Researcher: A tryptophan on a beta strand stands out at this site on Protein HRI1 from Sordariomycetes.

The target is: MGSISIRRYIRWPPGPPQEPTSTIVLTSPARRFVDLRILDPTPAEAAAATVLLPTTRLDWAIAGTSESWTRTTEAGDNSDMFPQPGGTETLEKGRMVNPATGREADYEELWADEEPTAIPLLPGGGNGGGTGGSRCVVLRLDDPGRGARGLVVLLGRYCQGLIRVGEGLGVERWQWREEEGWGAAARIGTVPVPCEQIIGRLSELLEVGKELREGVNVWEVVEHA

The starting nanobody is: EVQLVESGGRLVRTGGSLRLSCAASGYTSSNALVGWFRQAPGKEREVVAAIVPGGRYTWYADSVKGRFTISRDNAKNTVYLQMNSLKPEDTAVYYCARTKSIIYWHTGEDEYDYWGQGTQVTVSS

Modeller: That is target W60, which the binder's CDR3 loop touches, while CDR2 gathers around target W69. Numbering is sequential along each chain, with no antibody scheme. All complexes here are modelled, so the binding outcomes are predictions rather than measurements.

Researcher: Is the first round's replacement, H106Y in CDR3, a gain or a loss for binding?

Modeller: A predicted wash, so the start remains the reference, our best design so far. Histidine rests against target R149, whereas tyrosine only grazes target A63, T65 and W69. A new salt bridge from binder K100 to target E167 may compensate.

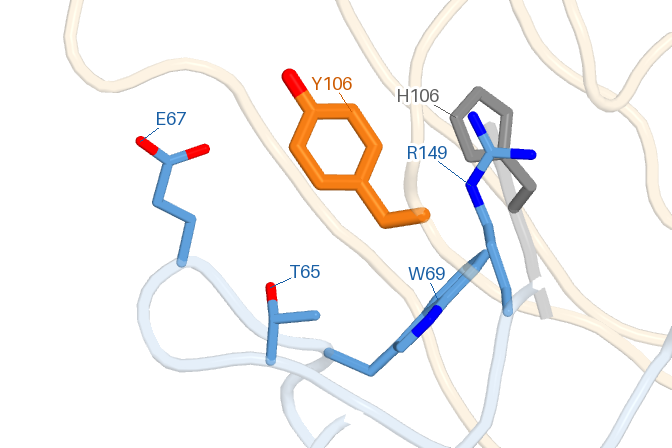
H106Y, with the old side chain gray, the new one orange, and target T65, E67, W69 and R149 blue. The close-ups each come from a single predicted structure, whose polar contacts are dashed; the text counts only contacts that most of the models share.

Researcher: Would G55L, in CDR2, help or hurt?

Modeller: Neither, really, by prediction. The pose shifts, and glycine's backbone hydrogen bond to target T72 gives way to a glancing touch. Leucine seems to find little to bury itself against.

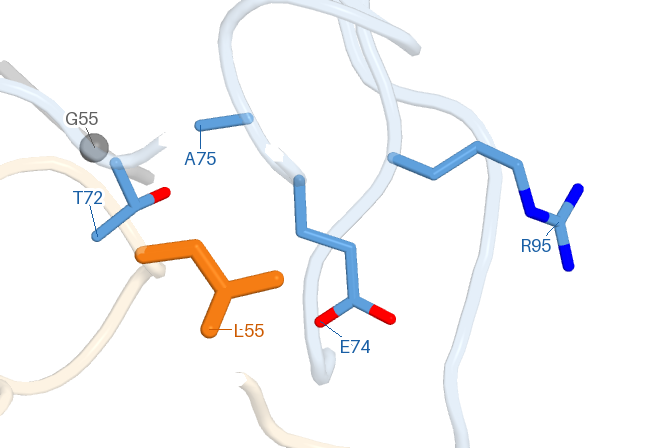
G55L with target T72, E74, A75 and R95.

Researcher: Which direction does binding move with Y104F, in CDR3?

Modeller: Upward in the model, making this the reference. Phenylalanine keeps the backbone bonds to target A61 and A63 and the packing against I62. Target W60 now meets binder P53 instead. The hydroxyl appears dispensable beside this hydrophobic strand.

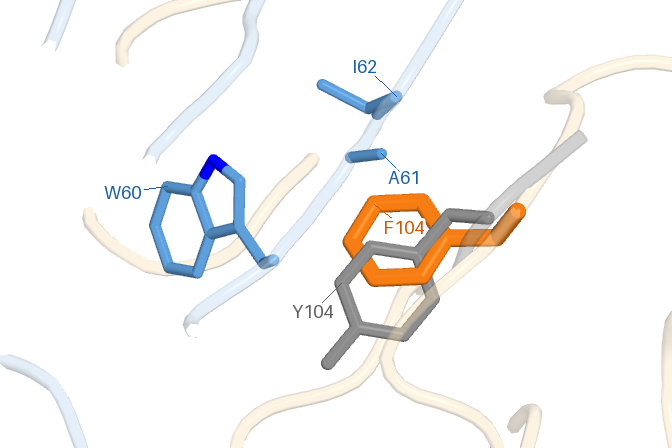
Y104F with target W60, A61 and I62.

Researcher: Does I102F, in CDR3, tighten or loosen the modelled complex?

Modeller: It loosens it. The backbone bond to target A61 survives, but packing against target D59 and W60 goes. A flat ring may fit less well than branched isoleucine.

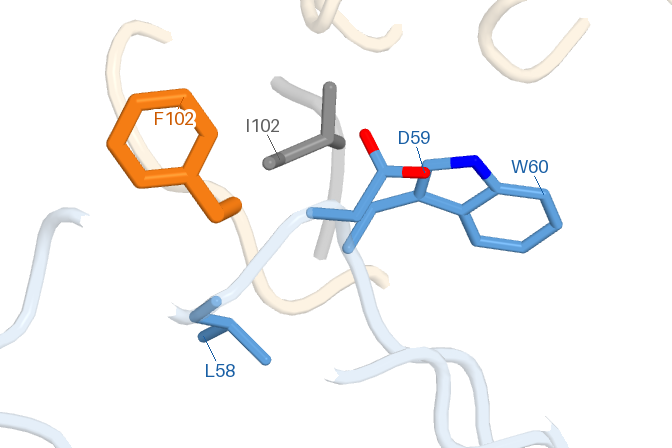
I102F with target L58, D59 and W60.

Researcher: Is W105L, further along CDR3, a gain or a loss?

Modeller: A predicted gain, and it joins Y104F in the reference. Tryptophan lies against target A63, R149, G150, L151 and L162. In a shifted pose, leucine meets target F33 and I62 and pairs its backbone with A63. Binder F104 takes over much of tryptophan's patch, perhaps because the smaller neighbour lets the loop resettle.

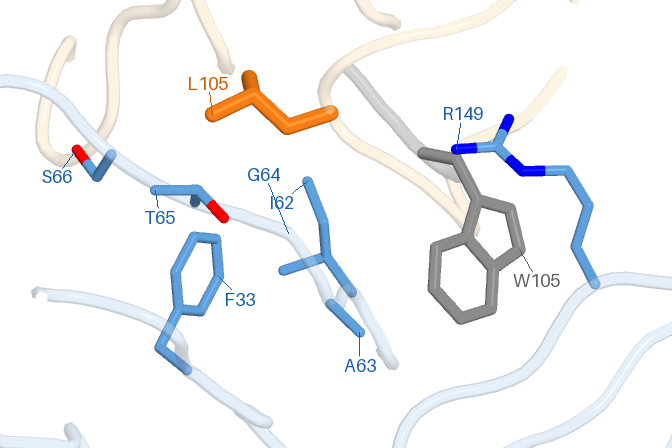
W105L with target F33, I62, A63 and R149.

Researcher: Would G54Y+I103W, in CDR2 and CDR3, help or hurt?

Modeller: Hurt badly, the prediction says. Tyrosine loses glycine's backbone bonds to target S79 and R95. Tryptophan adds packing around target L58, L162 and L169, but the pose moves and CDR1 loses contacts with target V97 and G102. Neither replacement can be blamed alone.

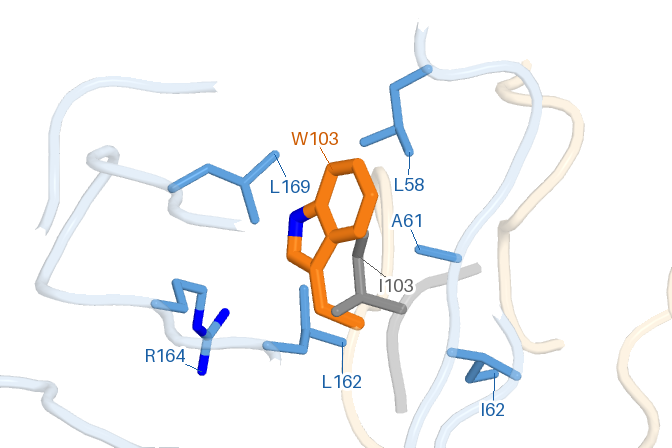
I103W with target L58, A61, L162, R164 and L169.

Researcher: Which way does binding go with H106G?

Modeller: Sharply downward, as computed. The backbone bond to target R149 disappears, and glycine merely brushes target W69 in an altered pose. Since tyrosine is tolerated in the starting design, glycine's flexibility may be the problem.

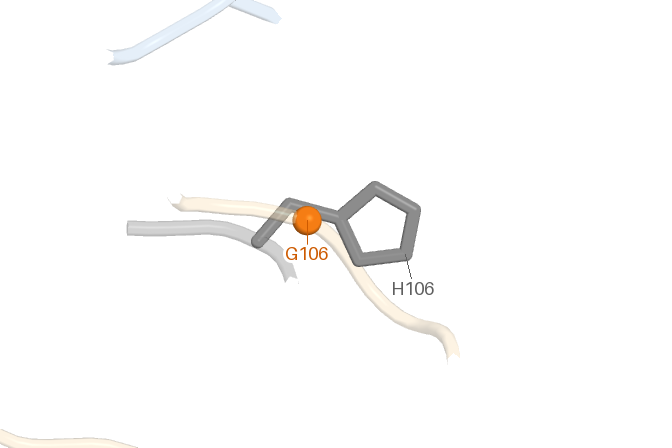
H106G in the binder.

Researcher: In the model, does F104D tighten or loosen the complex?

Modeller: It loosens it greatly. Phenylalanine covers target A63, R149, G150 and L162. With the binder repositioned, aspartate hydrogen-bonds to target T65 and S68, which apparently cannot repay the lost burial of a nonpolar ring.

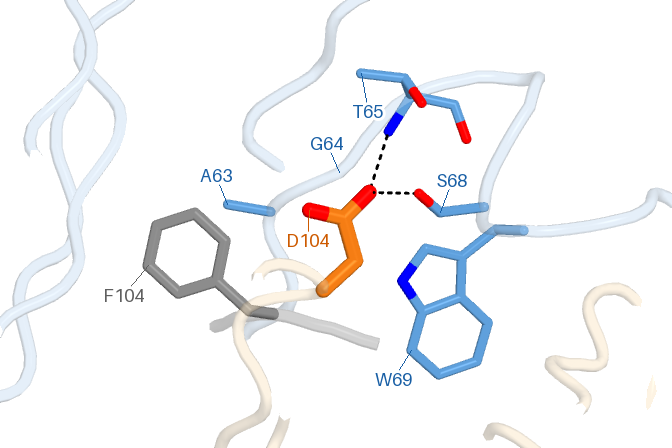
F104D with target A63, T65, S68 and W69, the old binder laid onto the new pose.

Researcher: Is P53V, in CDR2, a gain or a loss?

Modeller: A predicted loss. Proline touches target M96, while valine finds no steady partner, and CDR1 contacts with target V97 and G102 go as the pose changes. Proline's rigid ring may hold the loop in shape.

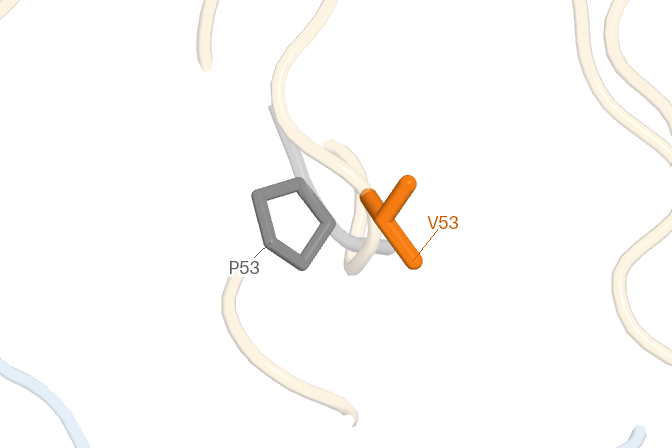
P53V, with the old binder laid onto the new pose.

Researcher: Would N31R+H106G, in CDR1 and CDR3, help or hurt?

Modeller: The pair is expected to hurt a great deal. Asparagine nestles against target M96 and V97, bonding to the latter's backbone, whereas arginine reaches the backbone of target L58 and D59. The bond to target R149 goes again. H106G is very damaging alone, so arginine's share is unclear.

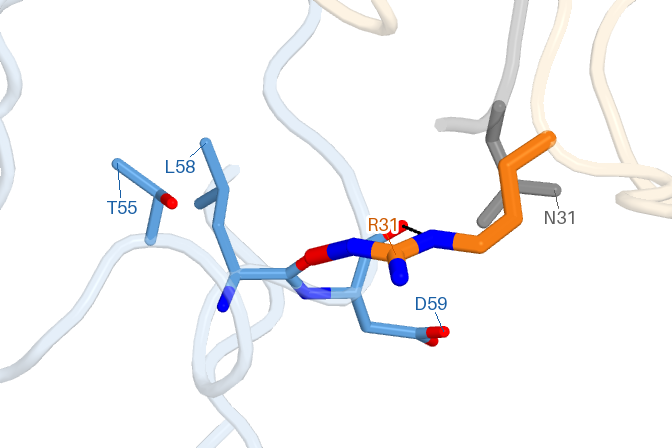
N31R with target T55, L58 and D59, the old binder laid onto the new pose.

Researcher: Where does binding move with T107S, in CDR3?

Modeller: Nowhere; the prediction stays about flat, and the reference stands. Both residues only skim target R149, so threonine's extra methyl probably does little.

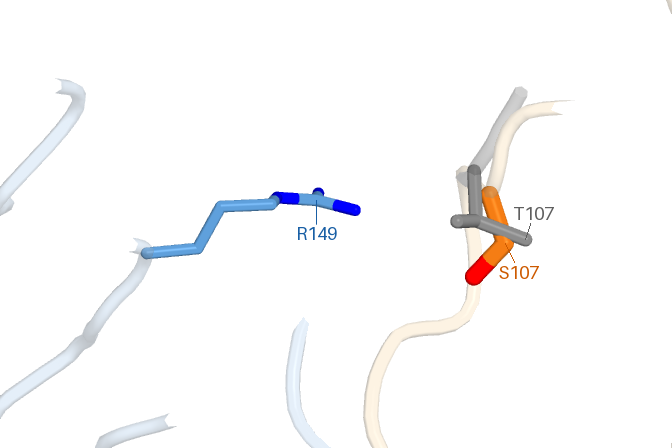
T107S with target R149.

Researcher: Does I102G tighten or loosen the computed complex?

Modeller: It loosens it severely. Isoleucine sits against target W60 and I62 in this reference. Glycine makes only faint contacts, and the binder shifts, suggesting that this hydrophobic side chain helps seat CDR3.

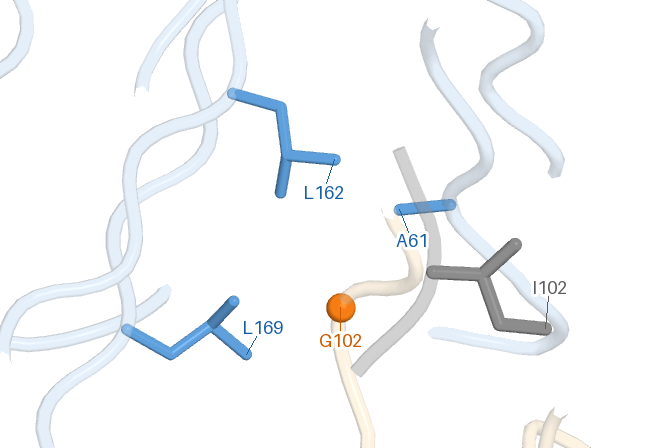
I102G with target A61, L162 and L169, the old binder laid onto the new pose.

Researcher: Is S30I, in CDR1, a gain or a loss?

Modeller: A loss, by prediction. Serine lightly touches target V97, isoleucine makes no lasting contact, and binder I102 leaves target W60. These small changes do not clearly explain the result.

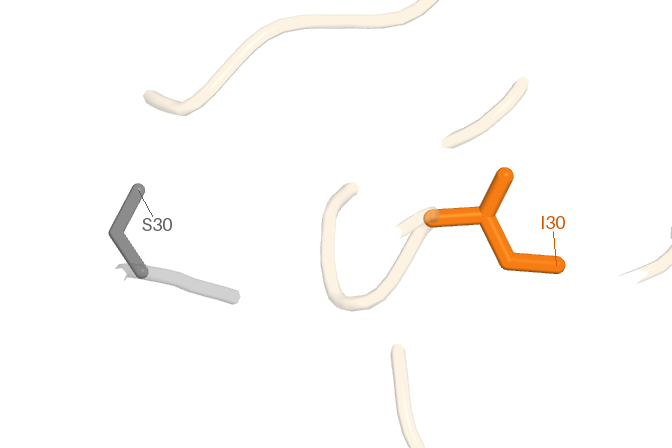
S30I, with the old binder laid onto the new pose.

Researcher: Would I102Y+H106G help or hurt?

Modeller: Hurt heavily, in the model. Tyrosine trades target W60 and I62 for L58, glycine loses the bond to target R149, and binder L105 comes off target I62. With H106G present, tyrosine's own effect cannot be separated.

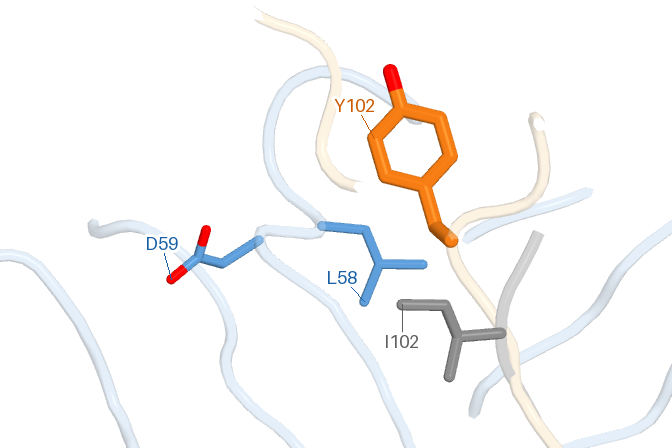
I102Y with target L58 and D59, the old binder laid onto the new pose.

Researcher: Which direction does binding move with Y57F+I103A, in CDR2 and CDR3?

Modeller: Upward, as predicted, and both enter the reference. Phenylalanine gives up tyrosine's hydrogen bond to target D35 and contact with I62, keeps target F33, and adds V25 and S66. Alanine retains the backbone pairing with target A63 and adds one with A61. A less polar ring and a compact strand partner may both suit this surface, but neither is tested alone.

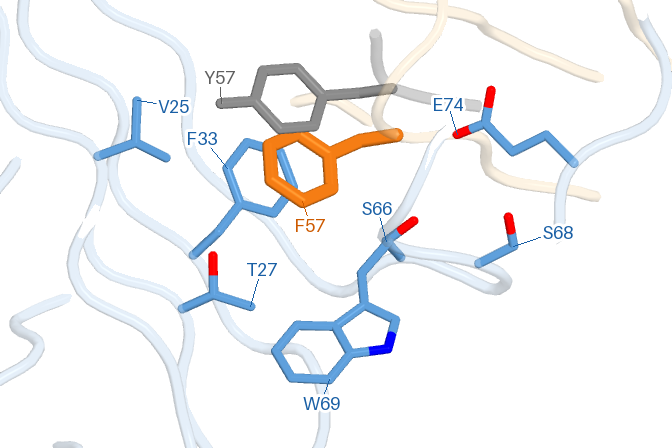
Y57F with target V25, T27, F33 and S66.

Researcher: Which design comes out best overall?

Modeller: The one carrying Y57F+I103A+Y104F+W105L. It is predicted to bind far better than the start, with a confidently modelled interface.

Its sequence is: EVQLVESGGRLVRTGGSLRLSCAASGYTSSNALVGWFRQAPGKEREVVAAIVPGGRFTWYADSVKGRFTISRDNAKNTVYLQMNSLKPEDTAVYYCARTKSIAFLHTGEDEYDYWGQGTQVTVSS

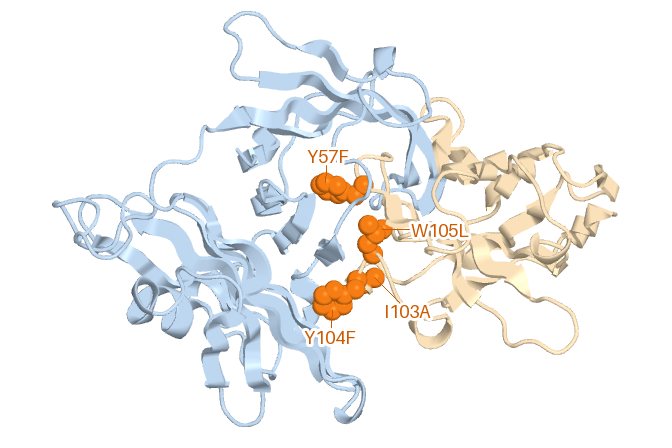
The whole final complex, with the target pale blue, the binder pale orange, and side chains that differ from the start as orange spheres.

Researcher: What does this target want from a binder?

Modeller: The predictions favor a CDR3 that pairs its backbone with target A61 and A63, through binder positions 101, 103 and 105. Its side chains there are largely nonpolar: isoleucine at 102, phenylalanine at 104 against target R149, G150 and L162, and leucine at 105 against target F33. Alanine at binder 103 and phenylalanine at 57 are favored as a pair. Around that core, binder P53 meets target W60 and I62, binder N31 holds target V97, and the backbone of binder H106 bonds to target R149.

On the binder, the predictions disfavor glycine at 102 or 106, phenylalanine at 102, aspartate at 104, valine at 53 and isoleucine at 30, as well as the bulky pair G54Y+I103W. They suggest judging a new contact by what it displaces, since several of the worst variants gain contacts while losing CDR1's hold on target G102.